# Substitutions in a minibinder against a phage tail assembly chaperone-like protein

The target was the phage tail assembly chaperone-like domain-containing protein from *Microvirgula aerodenitrificans*.

Target sequence: MFYGTCDDDADTDIPGVLGVLTAEEHASAEVAEMEARDAAAARVVRMQRDALIAATDYLLMPDYPIGAEGLAAVRAYRQALRDVPLQAGFPQAIDWPMSPIITE

Starting binder: SGGSPIAAILRILARVLPREIKEELKRYIRENLRDVNPRAVDILLEILDGGIDEHSDRELIIGFQFWIQNVPQKFQRAFIEAAAAALDD

Folding the sequences together gives this model.
Amino acid sequence: MFYGTCDDDADTDIPGVLGVLTAEEHASAEVAEMEARDAAAARVVRMQRDALIAATDYLLMPDYPIGAEGLAAVRAYRQALRDVPLQAGFPQAIDWPMSPIITE
Amino acid sequence: SGGSPIAAILRILARVLPREIKEELKRYIRENLRDVNPRAVDILLEILDGGIDEHSDRELIIGFQFWIQNVPQKFQRAFIEAAAAALDD
């Protein structure tokens, strides 16, 4: 019978080991890249949040005629903005609270 | 002033959006949002073209709030992704 030649591909270990290590290396790199993107995205969302909060600062000046209901609405809006990092979709999918004041 | 937090984030917005996405966004704004607030549309379009120093802080607030409240999520997520990549550098 014709089995005097075994598979002399002695790199059976090498392809299997290399393939496993390559898959693990790709998975680790993908996880690290996703974590870095999430951290950077979180910084961007916090910049947006801080800019939106700052845009309401003039409404809190003592002589601005917003009224008690308006002031309560602005304070609730600012609190909803501070709570944006607590949203389940943070930082990739943000449900931005609506400003109670239409800036003209 | 060009040092305000709003001006800073709008400079990032104008700089980091890929050209194809920015062109699609500007077309969307012109076709769908003009009637919502024509002044805010004009300001936002100028911001997207990099005309930030030509606007007061109040005008930049108008454009930014309009962006947040009226521009579809696909463009807002594209901005966050592009800005995150730029900050990662």

All structures and binding outcomes here were computed, so experiments might show something different.

## Round 1: F64Q and I80Q

Binder Phe64 lay against target Gln48 and Leu52, and binder Ile80 against target Ala41 and Val45. For predicted binding, the pair was strongly detrimental. Gln64 kept only target Leu52, and Gln80 shifted to target Val44. Polar amides probably covered this largely hydrophobic surface poorly.

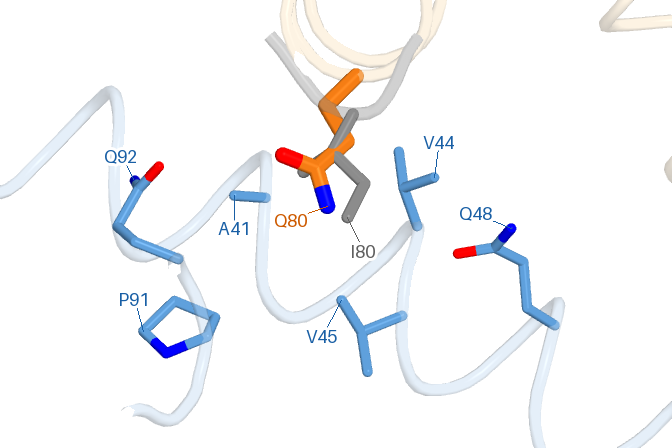
I80Q near target Ala41, Val44 and Val45, with the old side chain gray, the new one orange and target residues blue. These views use one predicted model apiece and draw its polar contacts as dashes; the text goes by what most predictions agree on, which may be fewer bonds.

## Round 2: I61V and F64V

On binder helix 4, Ile61 touched target Ala55, while Phe64 spanned target Gln48 and Leu52. The computed verdict was much worse binding. Val61 kept its contact, but Val64 fell short of target Gln48, suggesting that losing the ring was costly.

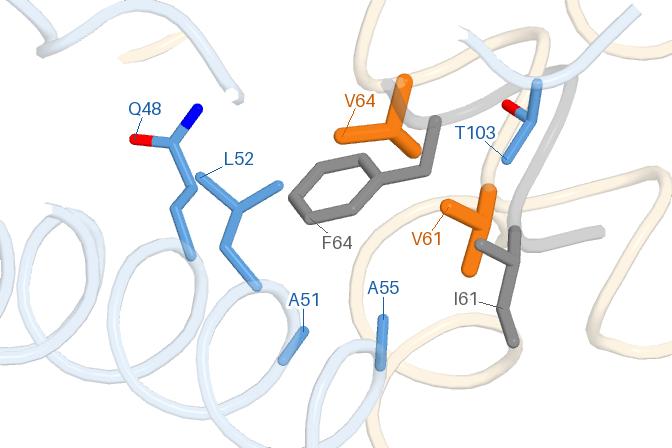
F64V and I61V beside target Gln48, Leu52 and Ala55.

## Round 3: R39A, I80L and A83L

Binder Arg39 hydrogen-bonded to the backbone of target Glu104, while Ile80 and Ala83 on helix 5 covered target Ala41, Val44 and Val45. Predicted binding came out far weaker than for the current lead, still the starting design. The binder could not be placed reliably, leaving no contacts to explain why.

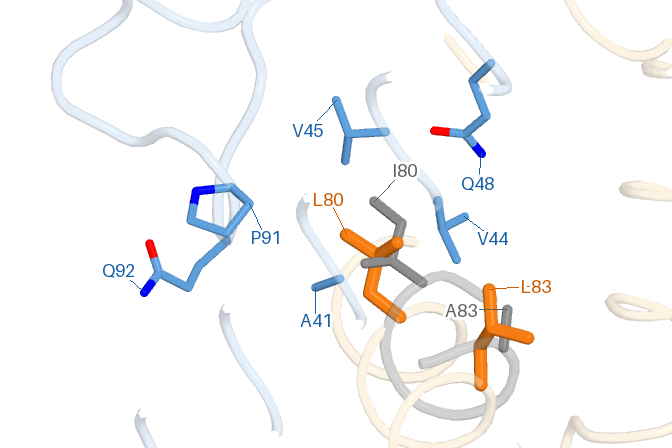
I80L and A83L with target Ala41, Val44 and Val45.

## Round 4: I12L and R39Q

Binder Ile12, on helix 1, grazed target Met47, and Arg39 reached target Glu104 from helix 3. In the model, these substitutions were neutral for binding. Neither new residue held a stable contact, so the arginine's hydrogen bond appeared dispensable.

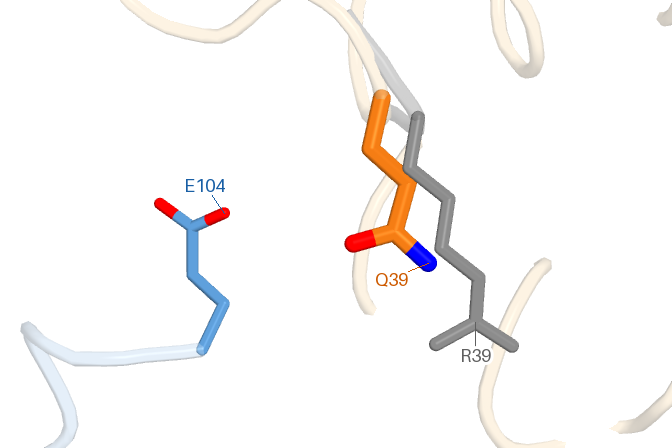
R39Q with target Glu104.

## Round 5: F64H, I68L and N70H

Binder Phe64 and Ile68 shared target Leu52 and touched target Gln48 and Trp96, respectively; binder Asn70 had no regular partner. Predicted binding held steady. His64 and Leu68 preserved those contacts, and His70 stayed unengaged. Histidine's flat ring plausibly stood in for phenylalanine's.

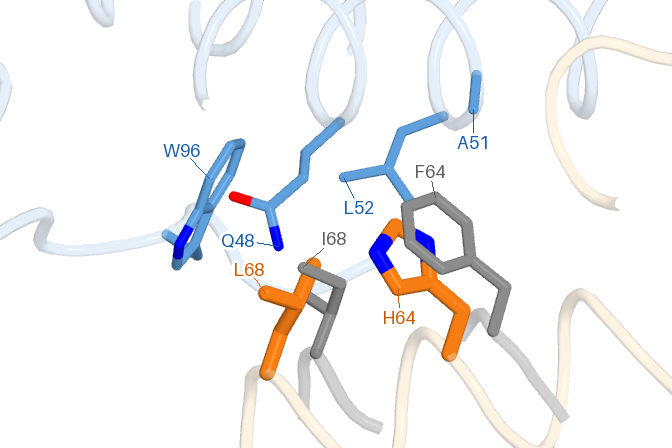
I68L and F64H against target Gln48, Leu52 and Trp96.

## Round 6: I62L and Q65L

Binder Ile62 rested on target Thr103 and Glu104, and binder Gln65 hydrogen-bonded to that threonine. Modelled binding was about equal to the current lead's. Leu62 retained target Thr103, while Leu65 met target Ser99 and Ile101, perhaps offsetting the lost hydrogen bond with packing.

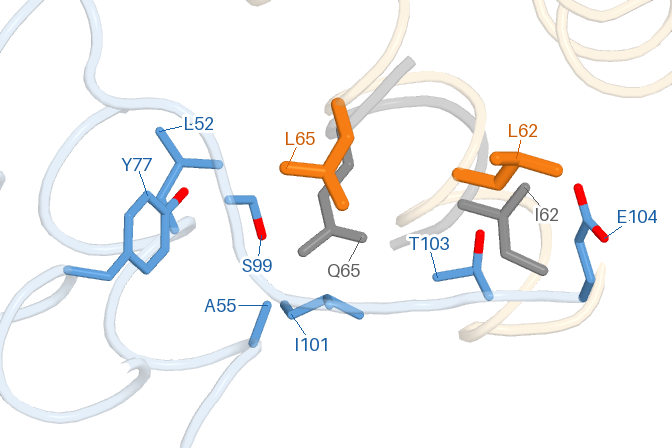
Q65L and I62L near target Ser99, Ile101 and Thr103.

## Round 7: Q73A and A84R

Binder Gln73 hydrogen-bonded to the backbone of target Ile94, and binder Ala84 sat against target Ala40 and Ala41. The pair was predicted to harm binding. Ala73 lost the bond. Arg84 formed a salt bridge with target Glu33 but pressed against target Arg37, where charge repulsion may have cancelled the benefit.

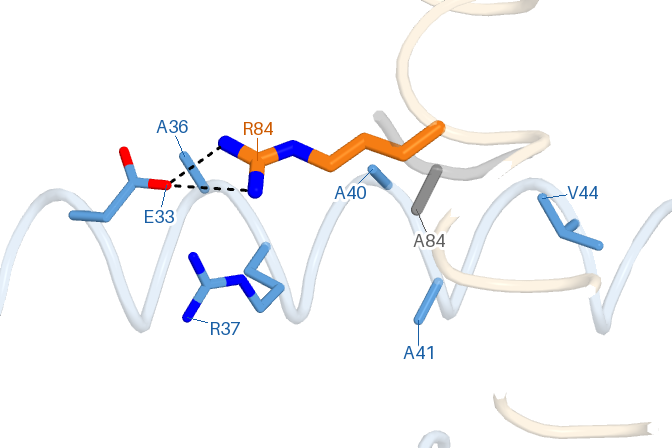
A84R beside target Glu33, Arg37 and Ala40.

## Round 8: D57E, Q69N and I80T

Binder Asp57 had no lasting contact, Gln69 touched target Met98, and Ile80 covered target Ala41 and Val45. Computed binding improved, and this design became the current lead.

Asn69 kept target Met98 and hydrogen-bonded to the Pro97 and Ser99 backbones and the Ser99 side chain in that target loop. Thr80 settled on target Ala41 and Val44, Glu57 stayed free, and binder Asp88 gained a salt bridge with target Arg43. The shorter amide probably suited the loop, although no substitution was tested alone.

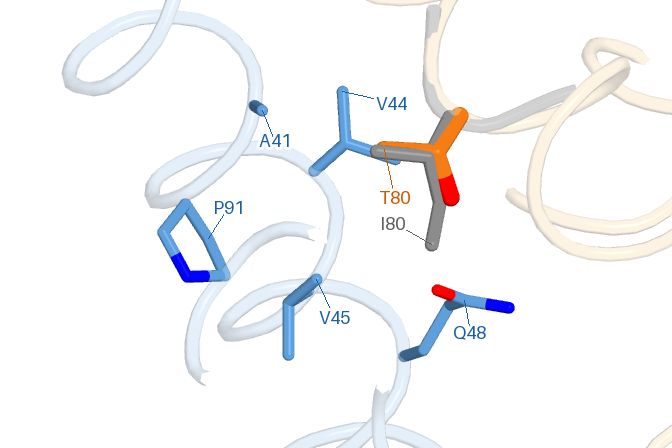
I80T near target Ala41, Val44 and Val45.

## Round 9: Q65A, T80Y and L87F

Binder Gln65 touched target Ser99, Thr80 met target Ala41 and Val44, and Leu87 skimmed target Ala40, Arg43 and Val44. Predicted binding roughly matched the current lead's. Ala65 reached target Ile102, Tyr80 added target Val45, and Phe87 found target Met47. Losses elsewhere, including binder Ala83's contact with target Val44, may have balanced these gains.

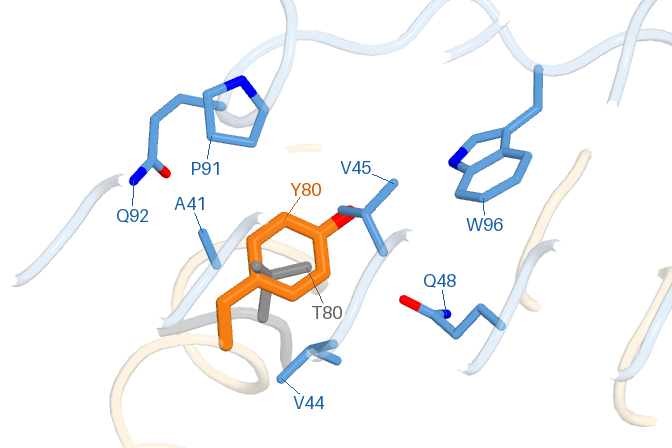
T80Y beside target Ala41, Val44 and Val45.

## Round 10: N69Q and K74R

Binder Asn69 held the target loop from Pro97 to Ser99, whereas binder Lys74 had no stable partner. The computed effect on binding was detrimental. Gln69 merely brushed the loop, and the salt bridge to target Arg43 disappeared. Since Arg74 remained unengaged, the longer amide's lost hydrogen bonds were the likelier cause.

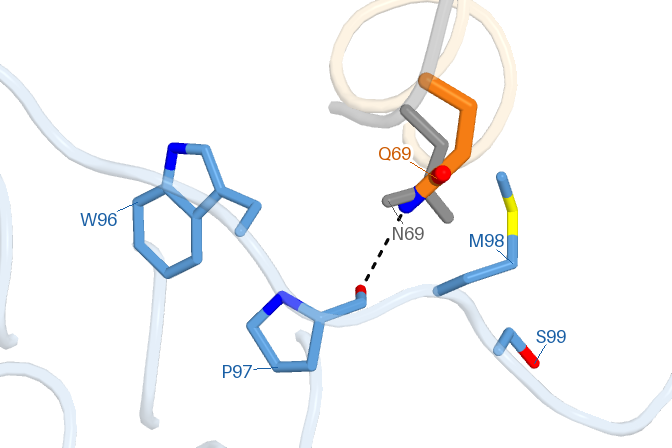
N69Q with target Trp96, Pro97, Met98 and Ser99.

## Round 11: I61T and I68L

Binder Ile61 lay on target Ala55, and binder Ile68 on target Leu52 and Trp96. The predicted verdict was improved binding, and both substitutions joined the current lead.

Thr61 made only light contact, Leu68 kept both partners, and binder Asn69 traded a backbone hydrogen bond from target Pro97 to Trp96. Binder Leu87 also gained target Met47. A subtle repacking may have helped, but neither substitution could be credited alone, and I68L had been part of a neutral set in round 5.

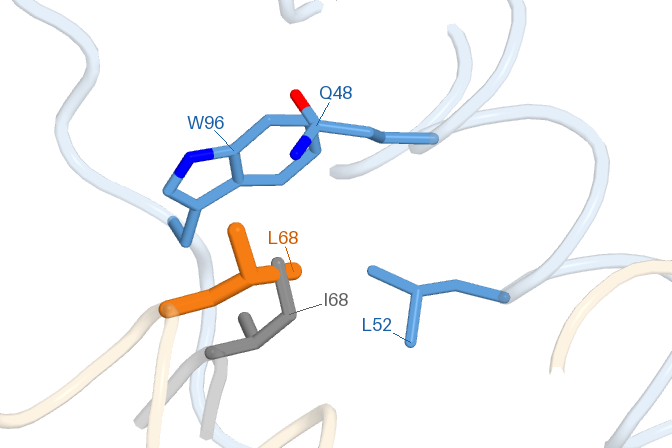
I68L near target Gln48, Leu52 and Trp96.

## Round 12: I6V and F64H

Binder Ile6 touched target Ala51, next to where binder Phe64 covered target Gln48 and Leu52. Modelled binding came out about level with the current lead. Val6 loosened its contact, while His64 kept both partners, again suggesting that either ring sufficed.

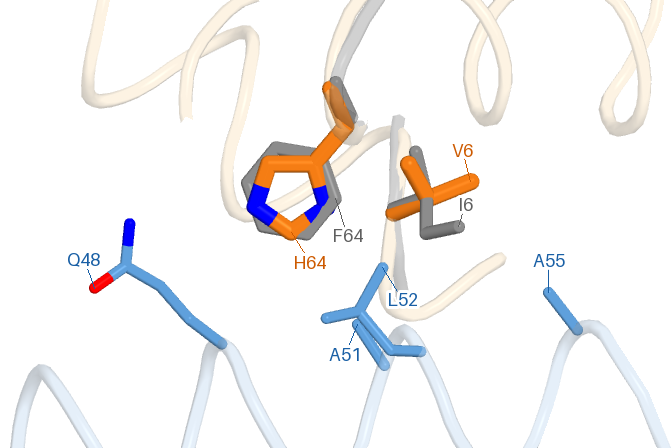
F64H and I6V beside target Gln48, Ala51 and Leu52.

## Round 13: Q65M, Q73V and R77Y

Binder Gln65 rested on target Ile102, while binder Gln73 and Arg77 grazed the target loop around Gln92. For predicted binding, the set was highly detrimental. Met65 added target Leu52 as binder Leu68 lost it, Val73 left the loop, and Tyr77 hydrogen-bonded to target Gln92. Binder Asn69 also lost its bond to target Trp96, so disruption of central contacts probably outweighed the additions.

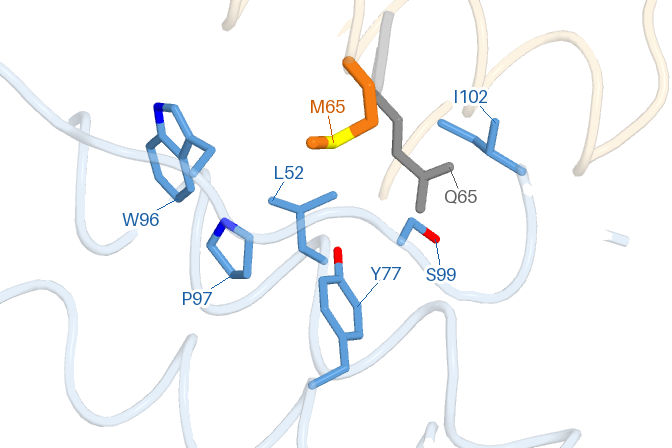
Q65M near target Leu52, Trp96 and Ile102.

## Round 14: I9T, N37P and F64M

Binder Ile9 touched target Met47 and Gln48, and Phe64 covered target Gln48 and Leu52; Asn37, in a binder loop, had no consistent partner. Computed binding worsened. Thr9 made only faint contact, and Pro37 stayed unengaged. Met64 kept its partners, but binder Leu68 lost target Leu52. Poorer hydrophobic packing was a plausible cause, though proline might also have strained the loop.

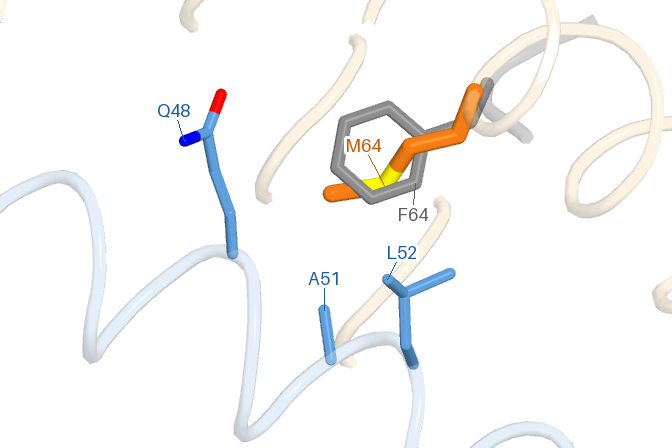
F64M against target Gln48, Ala51 and Leu52.

## Round 15: I62V, L68Y and A83M

Binder Ile62 met target Ile102, Leu68 met target Leu52 and Trp96, and Ala83 met target Val44. Predicted binding was weaker than the current lead's. Val62 only skimmed target Thr103, while Tyr68 and Met83 added target Gln48 and Met47, respectively. Binder helix 1 lost contacts with target Met47 and Ala51, suggesting that the extra bulk displaced it.

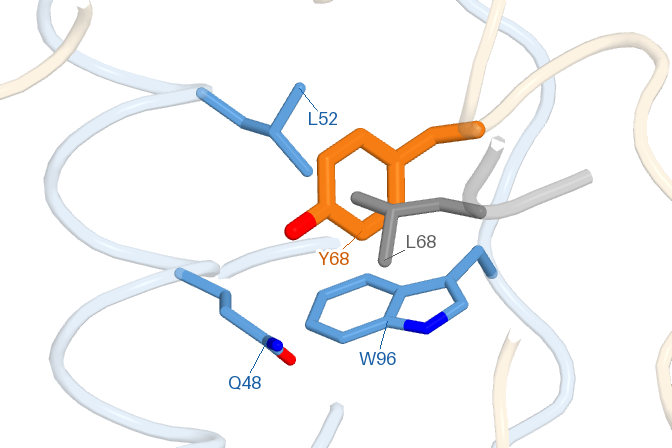
L68Y beside target Gln48, Leu52 and Trp96.

## Round 16: A83I and A84Y

Binder Ala83 and Ala84 sat against target Val44 and Ala40, respectively. Enlarging both was detrimental to modelled binding. Tyr84 kept its partner, but Ile83 made only glancing contact, and binder Thr80 and Leu87 lost target Ala41 and Met47. The larger side chains probably held the helices apart.

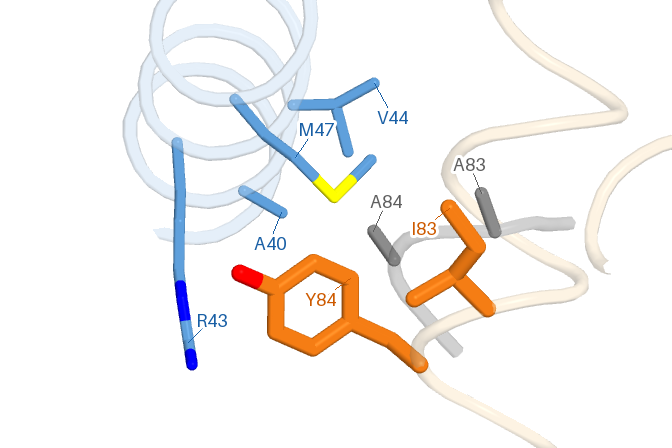
A84Y and A83I near target Ala40, Val44 and Met47.

## Round 17: N37Q and Q65R

Binder Asn37 lacked a lasting contact, and binder Gln65 touched target Ile102. Predicted binding stayed about the same, so the current lead was kept. Gln37 remained free, while Arg65 hydrogen-bonded to target Ser99, apparently exchanging one contact for another of similar value.

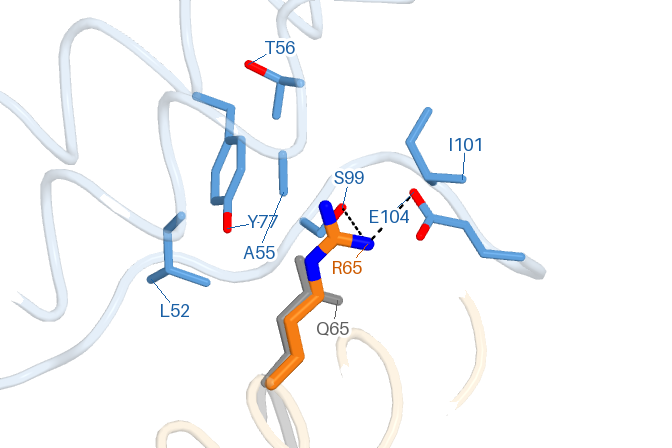
Q65R with target Ser99, Ile101 and Glu104.

## The resulting design

The best design came from round 11 and carried D57E, I61T, I68L, Q69N and I80T. It was predicted to bind far better than the starting design, with a confidently modelled interface.

Final binder: SGGSPIAAILRILARVLPREIKEELKRYIRENLRDVNPRAVDILLEILDGGIDEHSERELTIGFQFWLNNVPQKFQRAFTEAAAAALDD

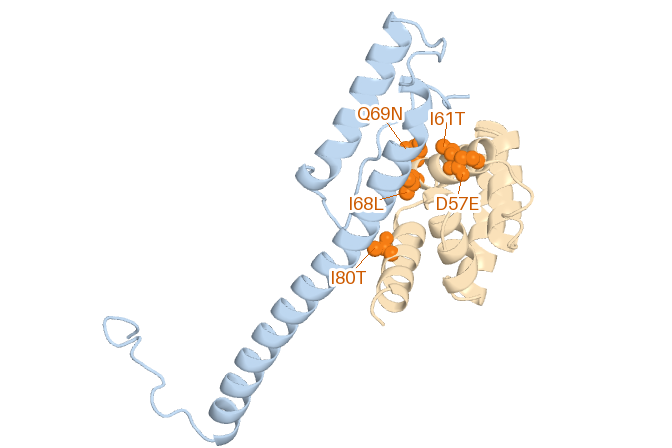
The final complex, with the target pale blue, the binder pale orange and side chains that differ from the start as orange spheres.

## What this target wants from a binder

The predictions favored a hydrophobic center: a flat ring, phenylalanine or histidine, at binder position 64 over target Gln48 and Leu52, and an aliphatic residue such as Leu68 against target Leu52 and Trp96. Binder Ile6 and Ile9 extended this patch to target Ala51 and Met47. Alongside it, the short amide of binder Asn69 suited the backbone of the target's Trp96–Ser99 loop.

On binder helix 5, the models favored alanines at 83 and 84 facing target Val44 and Ala40, flanked by binder Thr80 and Leu87, with Asp88 just beyond pairing with target Arg43. Binder position 65 tolerated leucine, alanine and arginine.

Because substitutions came in groups, the cautions remained inferences. The predictions argued against removing the ring at binder position 64, lengthening the amide at 69, adding bulk at 83 or 84 and, more tentatively, replacing Gln73. New contacts did not appear to compensate for disturbing the central ones.